Side-chain requirements of a minibinder against an AcrR family regulator

The surface covered by the binder was a patch of short helices and loops on a DNA-binding transcriptional regulator of the AcrR family, from Gammaproteobacteria. It was rich in arginine and lysine, with serines, a tyrosine and an aspartate among them. The binder was a helical protein of 83 residues. All structures and effects on binding were computed, and none was measured.

Target sequence: MQQTTGRGNQTYHHGDLRAALLEAAAQRIESQGVDALSLRKLADDVGVSRSALYHHFRDKNALLNAVAARGFEQWIAISKARANSPDMTPEERLGQFVHGYIHWSASNPQLYDLMFGRPIWKTGQADDQLKEIAYPAFQFMLNKITQWQQEGIIAQSMPALRQTQVIWATLHGLARLIIDGVYADSEHIDDMCDCTVAMLLKRG

Starting binder sequence: SSEDEELLKRARAAKKEYLENGVSPKEIIATILSKEDVVRILELLQDSDSDEADKLYDFGMRLLQNGGPESKKVADAFLDKHS

The predicted pose of the binder on its target:
């Protein structure tokens, strides 16, 4: 039986360790929130020294930006999987997109707050790297909206860029209200998603 | 010690300036806590396991990492020494 020596007592490739730190951070953030996140305890969770953690993330803000980026990547992956169902009509694919966004957001409220909330986007804590992290998600939405305009299921009378901005604002507003507990329970989320889809569909 | 307690008090004041008034790490290093002060703070806090100590340690590291090229070198040396 072989045993590695050194601090942390784990054998990770650099990419593997970074991913393990991000996964552990995401779990702590979701269960206890951003303010409770301790980099010392996080390093302990993964079995590495605090210094090894700082080798990958220069400060807590860099770690939080990376967790937010991971959140955008997860959202894109889920959205792609739902959008590629081969037996769906275009209307059903739009429905899966709306339902997917809202249910993912409701299931990941602390991660959602991190991606779009004050801990990162506040002046002085957001940087150009965070904007680069969010760009793939915006581009994915723009591509989908452009495609649905070309397929004739949403209106072509508005520029795709502006329609994407408004649609995302609508989804964000609905997600925010659900996460903030404005609605008494979750049994109406699907109805709200269906209404959103109906508003987006080209009728006539 | 009394010197250490006063240093930690200054660190808490610096964190307040950073969070409430937007004073940059570079300005804090220039006016409130020298690079050497921050290294001492990190040394004092590295074995503590309270939530406040954790947050103050992480703030100190942020100061060094973002306080300019010389502060960044000090951060790198500290991490190498304590790895």
């Amino acid at each position: 039986m072989q045993q590695t020596t050194g601090r942390g007592n784990q054998t990770y490739h650099h990419g593997d360790l970074r991913a393990a730190l991000l996964e552990a951070a995401a779990q702590r953030i979701e269960s206890q929130g951003v303010d409770a996140l301790s980099l010392r305890k996080l390093a302990d969770d993964v079995g590495v020294s605090r210094s090894a953690l700082y080798h990958h993330f220069r400060d807590k803000n860099a770690l939080l930006n990376a967790v937010a980026a991971r959140g955008f990547e997860q959202w894109i992956a889920i959205s792609k999987a739902r959008a590629n169902s081969p037996d769906m009509t275009p209307e059903e694919r739009l429905g899966q997109f709306v339902h997917g966004y809202i249910h993912w957001s409701a299931s990941n409220p602390q991660l959602y707050d991190l991606m779009f909330g004050r801990p990162i986007w506040k002046t002085g804590q957001a940087d150009d790297q965070l904007k680069e992290i969010a760009y793939p998600a915006f581009q994915f939405m723009l591509n989908k909206i452009t495609q649905w305009q070309q397929e004739g299921i949403i209106a072509q009378s508005m520029p795709a860029l502006r329609q994407t901005q408004v649609i995302w604002a609508t989804l964000h507003g609905l997600a925010r209200l659900i996460i903030d507990g404005v609605y008494a329970d979750s049994e109406h989320i699907d109805d709200m998603c269906d209404c959103t889809v109906a508003m987006l569909l080209k009728r006539g | 010690s009394s010197e250490d307690e006063e240093l930690l008090k200054r660190a808490r004041a610096a964190k307040k300036e950073y969070l409430e008034n937007g004073v940059s790490p570079k300005e804090i290093i220039a006016t409130i806590l020298s690079k050497e002060d921050v290294v001492r703070i990190l040394e004092l806090l590295q074995d503590s396991d309270s939530d406040e100590a954790d947050k103050l340690y992480d703030f100190g590291m942020r100061l060094l990492q973002n306080g300019g090229p010389e502060s960044k070198k000090v951060a790198d040396a500290f991490l190498d020494k304590h790895s």

The starting binder met the target mainly through helix 4, assisted by the preceding loop and helix 5. Each mutant was made from, and compared with, the best design up to that point, called the incumbent. All mutations were in the binder, and residues belong to the binder unless assigned to the target.

The first mutation, N66Y, replaced a helix 4 asparagine that hydrogen-bonded to target D59. With it, the binder ranked above the starting design in predicted binding. The tyrosine retained a hydrogen bond to target D59 and lay against both that residue and target R58. This added packing probably outweighed the loss of two contacts elsewhere, those of D54 with target R50 and Y57 with target Y54. The mutant became the incumbent.

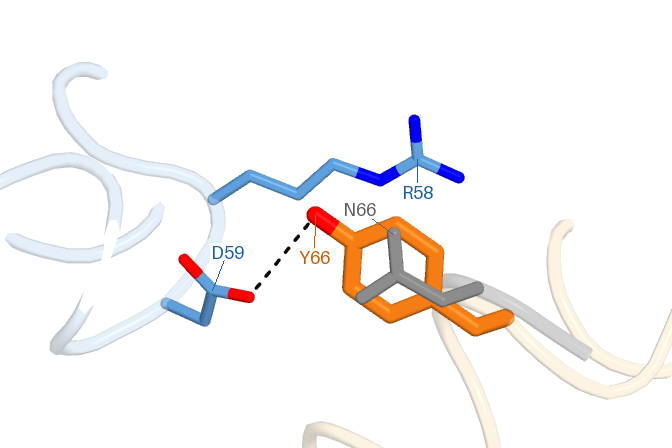
N66Y beside target R58 and D59, with the old side chain in gray, the new one in orange and target residues in blue. Only one of the repeated predictions is pictured each time, with dashes for its possible hydrogen bonds; the text follows the consensus of the predictions, so the two can differ.

Y66E exchanged that tyrosine, with its contacts to target R58 and D59, for glutamate. The prediction was a regression from the incumbent. Glutamate formed a salt bridge with target R58, but the ring's packing and hydrogen bond were gone, and a negative charge near target D59 may have been unwelcome. Tyrosine was retained.

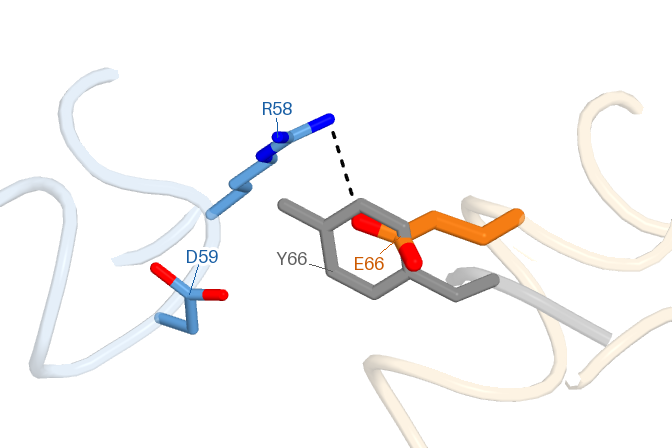
Y66E with target R58 and D59.

S83T added a methyl group to the C-terminal serine, which only grazed target S49 and S51. It registered as probably neutral for predicted affinity. The threonine rested against target A52 and H55 and hydrogen-bonded to the histidine, but contacts made by a presumably mobile chain end may be worth little. The mutation was not kept.

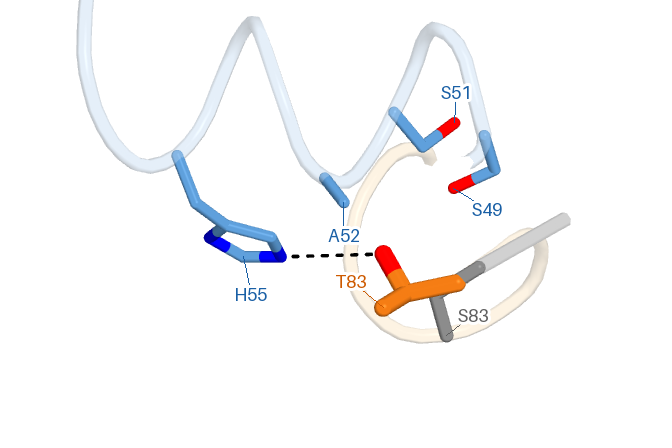
S83T with target S49, S51, A52 and H55.

Q65S shortened a helix 4 glutamine that lay along target R58 and hydrogen-bonded to its backbone. The variant showed essentially unchanged binding in the model. Serine still touched and hydrogen-bonded to the arginine, while the surrounding contacts shifted. Among other changes, D76 gained a salt bridge to target R58, and Y66 lost its packing there and its hydrogen bond to target D59. Gains and losses apparently cancelled, and the incumbent stood.

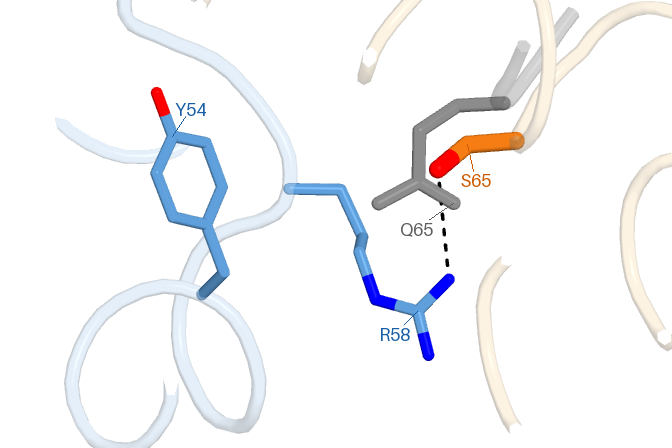
Q65S with target Y54 and R58.

L79Y placed a tyrosine in helix 5, where leucine had nestled against target S51 and Y54. Modelled with the target, this mutant appeared to be a far weaker binder and was discarded. It could not be placed reliably, so its contacts were unknown. A plausible explanation is that the space occupied by leucine could not accept a longer, rigid ring with a polar tip.

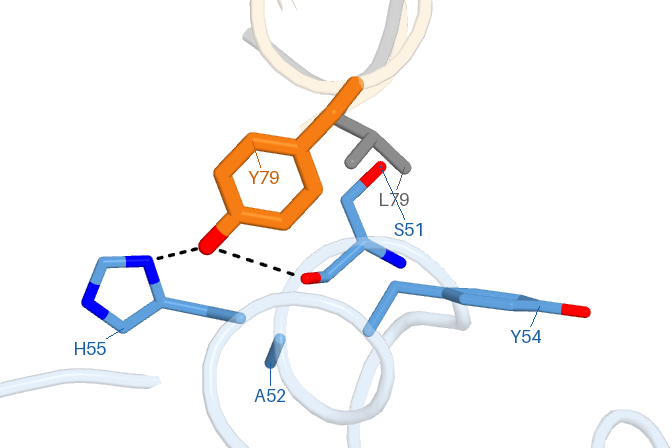
L79Y with target S51, A52, Y54 and H55.

Q65N removed one methylene from the glutamine that contacted target R58 and its backbone. With this mutation, the binder was predicted to rank above the incumbent. Asparagine preserved the packing and a hydrogen bond to that backbone. In addition, Y57 regained target Y54, and D58 left target L39 to engage target K60 and its backbone, although Y66 lost its hydrogen bond to target D59. Since serine had brought no benefit, shortening alone seemed insufficient, and a shorter amide may have seated the helix better. Q65N was carried forward with N66Y.

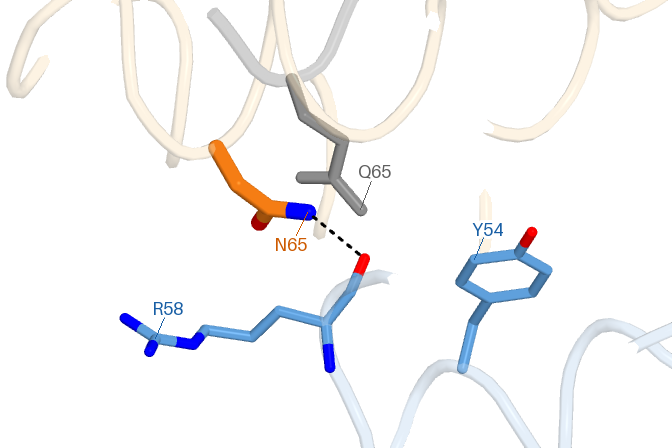
Q65N with target Y54 and R58.

D58K reversed the charge of a helix 4 aspartate that touched target D59 and K60 and hydrogen-bonded to target Y54 and the backbone of target K60. The computed result was a large regression, and no dependable pose emerged. Lysine cannot accept hydrogen bonds as a carboxylate does, and its positive charge was probably repelled by this basic surface. Aspartate stayed.

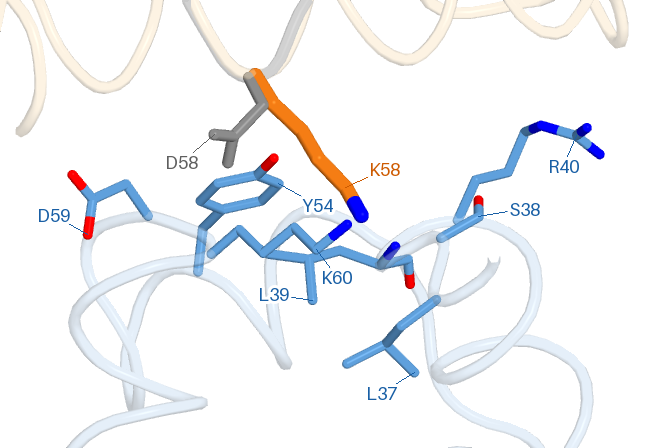
D58K laid onto the incumbent's pose, with nearby target residues including L39, R40, Y54, D59 and K60.

L44A trimmed a helix 3 leucine that had no persistent contact with the target. The model pointed to a gain in affinity. Alanine made no steady contact either, but nearby Q46 acquired a backbone hydrogen bond to target R50. The effect was presumably indirect, perhaps a small adjustment in how helix 3 sat. The incumbent now carried L44A+Q65N+N66Y.

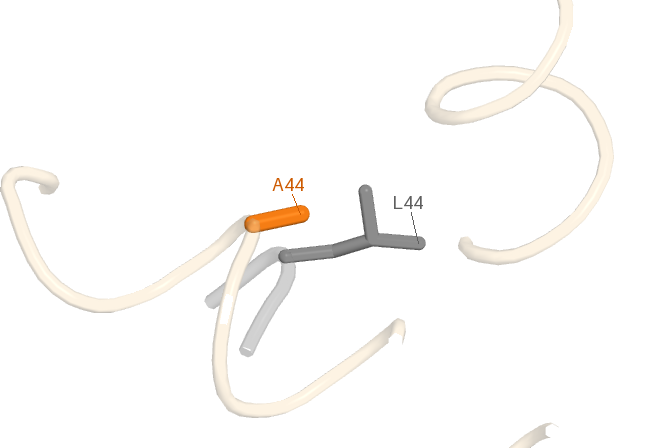
L44A, with no target residue close enough to be drawn.

L45V altered the next residue of helix 3, which only brushed target R50. This variant showed greatly reduced predicted binding and was dropped. Backbone hydrogen bonds to target R40 now came from V45, Q46 and S48 instead of D49, while target R50 lost both its salt bridge with D54 and its packing with Y57. Valine, which is β-branched and less suited to helices, may have reshaped the end of helix 3 and the following loop at the expense of the helix 4 contacts.

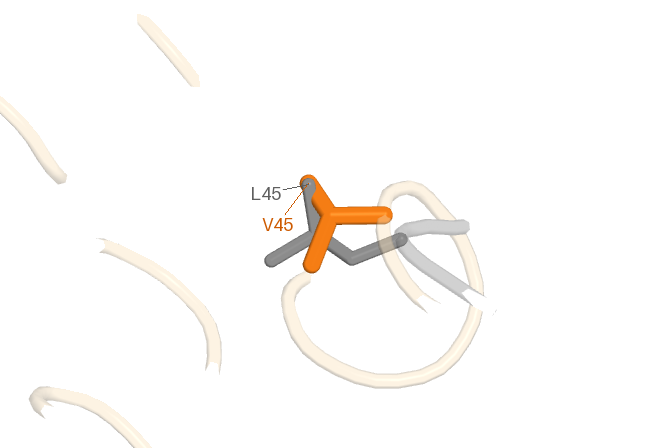
L45V, shown without target residues because none lay within drawing range.

L19E put a charge into helix 1, at a leucine with no steady partner on the target. In the modelled complex, the mutant seemed no different as a binder. The glutamate also found no partner, and R62 lost its packing against target D59 without evident cost. Leucine was left in place.

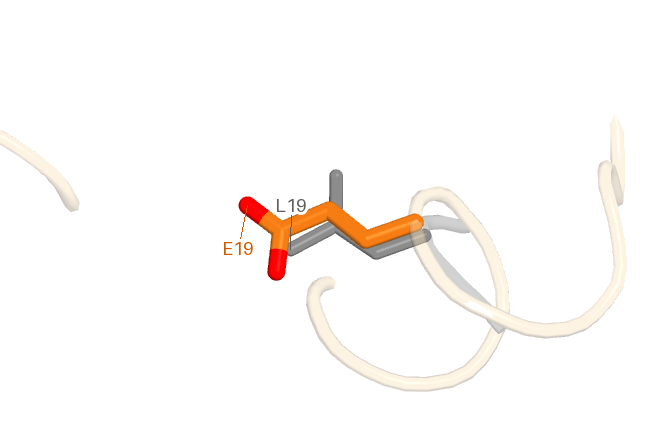
L19E, with no target residue near enough to appear.

D49P changed the loop aspartate that made a backbone hydrogen bond to target R40. With proline there, the binder ranked alongside the incumbent in predicted binding. The hydrogen bond disappeared and the proline only skimmed the arginine, suggesting that the bond was dispensable or that a stiffer loop made up for it. The mutation was not adopted.

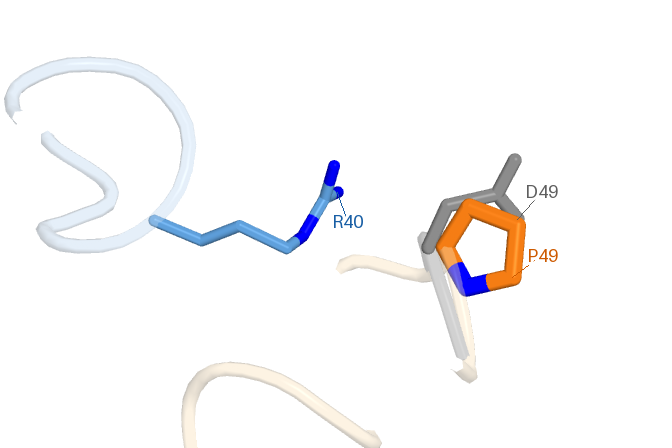
D49P with target R40.

M61I replaced the helix 4 methionine that leaned on target Y54. In the calculation, this was a step back from the incumbent. Isoleucine still reached the tyrosine, but contacts were lost between Q46 and target R50, D51 and target K41, and D58 and target D59. A branched side chain may have fitted the ring less easily than flexible methionine, displacing the helix. Methionine was kept.

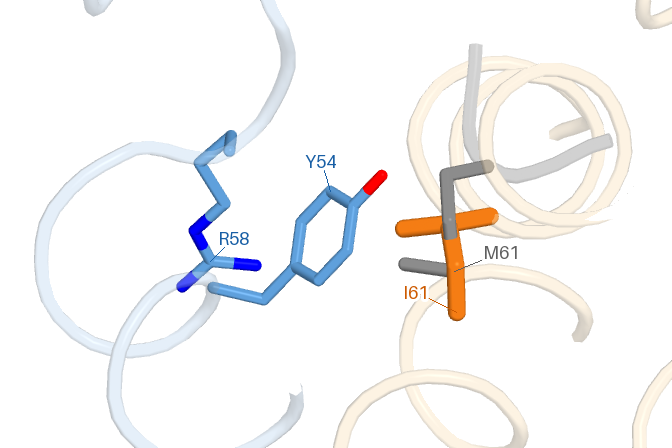
M61I with target Y54 and R58.

R62K conserved the charge of a helix 4 arginine that both packed against target D59 and formed a salt bridge with it. The prediction signalled a loss of affinity. Lysine maintained the salt bridge but not the packing. Although Y66 moved against target D59, D58 lost its contact with that residue and its hydrogen bond to the backbone of target K60, and Q46 lost its bond to target R50. Charge alone therefore seemed insufficient without the broad guanidinium group, and arginine remained.

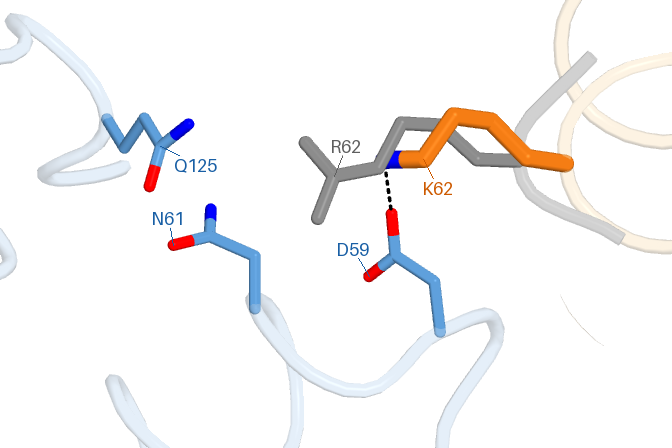
R62K with target D59, N61 and Q125.

Y66N restored the original asparagine, at a stage when the tyrosine made only glancing contact with target D59. The variant showed about the same computed binding as the incumbent. Asparagine was equally peripheral, which suggested that the tyrosine's earlier advantage depended on context and had faded as Q65N and L44A altered the interface. The incumbent kept Y66.

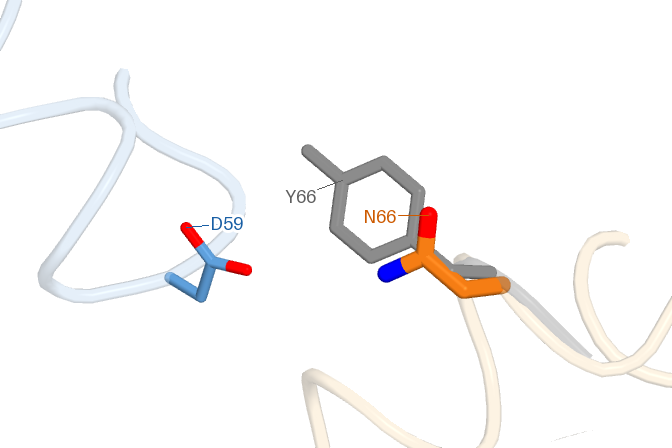
Y66N with target D59.

R62P substituted proline for the arginine paired with target D59. When modelled, the mutant appeared to bind far more weakly, with no trustworthy arrangement on the target, and it was rejected. Beyond removing the salt bridge, proline lacks the backbone NH needed within a helix and probably distorted helix 4. This would account for a heavier penalty than lysine had incurred.

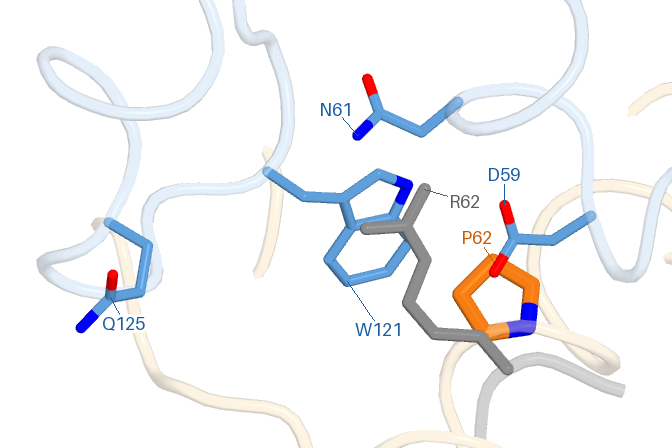
R62P with target D59, N61, W121 and Q125.

D80E lengthened a helix 5 aspartate that hydrogen-bonded to target H55. With this change, the binder was expected to bind about as well as the incumbent. Glutamate made no lasting contact with the target, so the hydrogen bond had probably contributed little. The incumbent was unchanged.

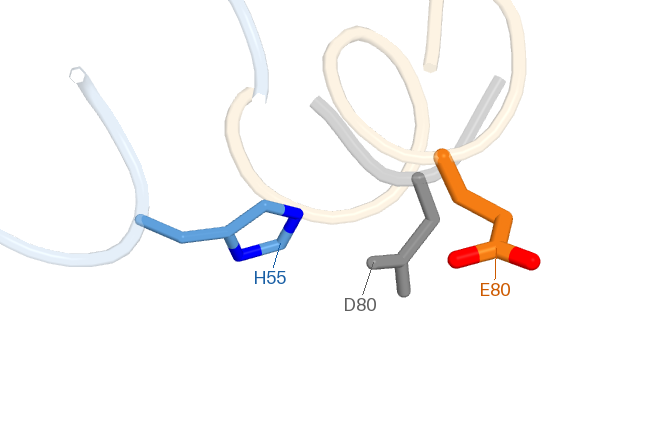
D80E with target H55.

S83H put histidine in place of the terminal serine that lightly touched target S49 and S51. The predicted result was no appreciable change from the incumbent. Histidine came near target A52 and H55 as well, but all its contacts were slight. As with threonine, the chain end seemed indifferent to the substitution, and serine was retained.

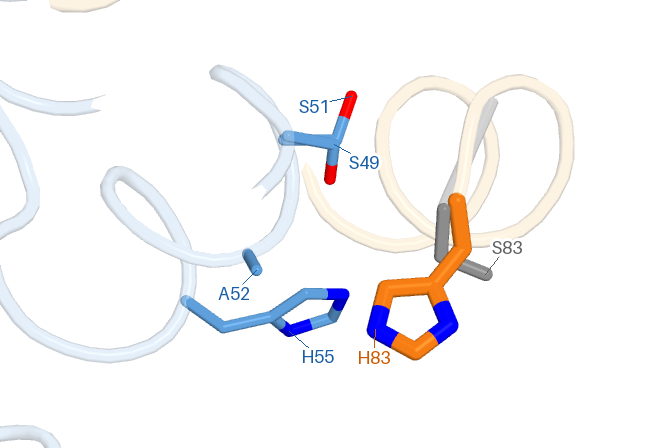
S83H with target S49, S51, A52 and H55.

The best design of the series was L44A+Q65N+N66Y, which ranked far above the start in predicted binding and had a confidently modelled interface.

Final binder sequence: SSEDEELLKRARAAKKEYLENGVSPKEIIATILSKEDVVRILEALQDSDSDEADKLYDFGMRLLNYGGPESKKVADAFLDKHS

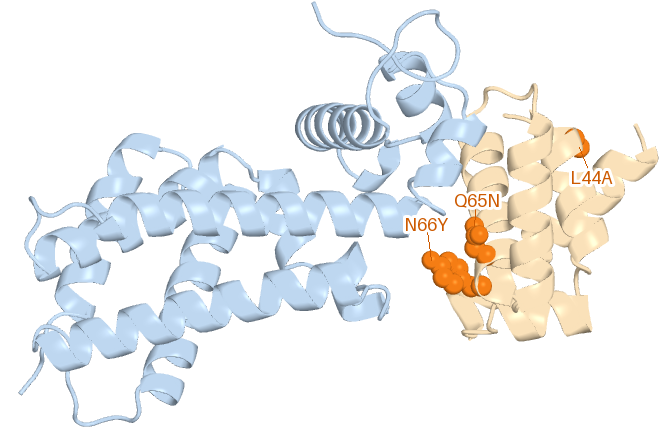
The whole final complex, with the target in pale blue, the binder in pale orange and the side chains changed by L44A+Q65N+N66Y as orange spheres.

Taken together, the predictions favored a binder whose helix 4 matched the charges of the target and packed around target Y54. At the acidic end of that helix, D51 paired with target K41 and D54 with target R40 and R50, while Y57 lay against target R50 and Y54, although none of these three binder positions was mutated. Among the residues compared, the preferences were for aspartate at 58 to hydrogen-bond with target Y54 and the backbone of target K60, flexible methionine at 61 against target Y54, arginine at 62 against target D59, and the short amide of asparagine at 65 against target R58. Leucine at 79 completed the packing from helix 5. In helix 3, alanine at 44 and leucine at 45 were favored, apparently for their influence on neighboring contacts. Tyrosine at 66 helped early but was interchangeable with asparagine in the final background.

The predictions disfavored a positive charge at 58, a negative charge at 66, a bulky tyrosine at 79, β-branched residues at 45 and 61, and lysine or especially proline at 62. Positions 19, 49, 80 and 83 tolerated the substitutions tried without benefiting from them. Extra contacts at the rim thus appeared to matter less than preserving the fit of helices 4 and 5 around target R50, Y54, R58 and D59.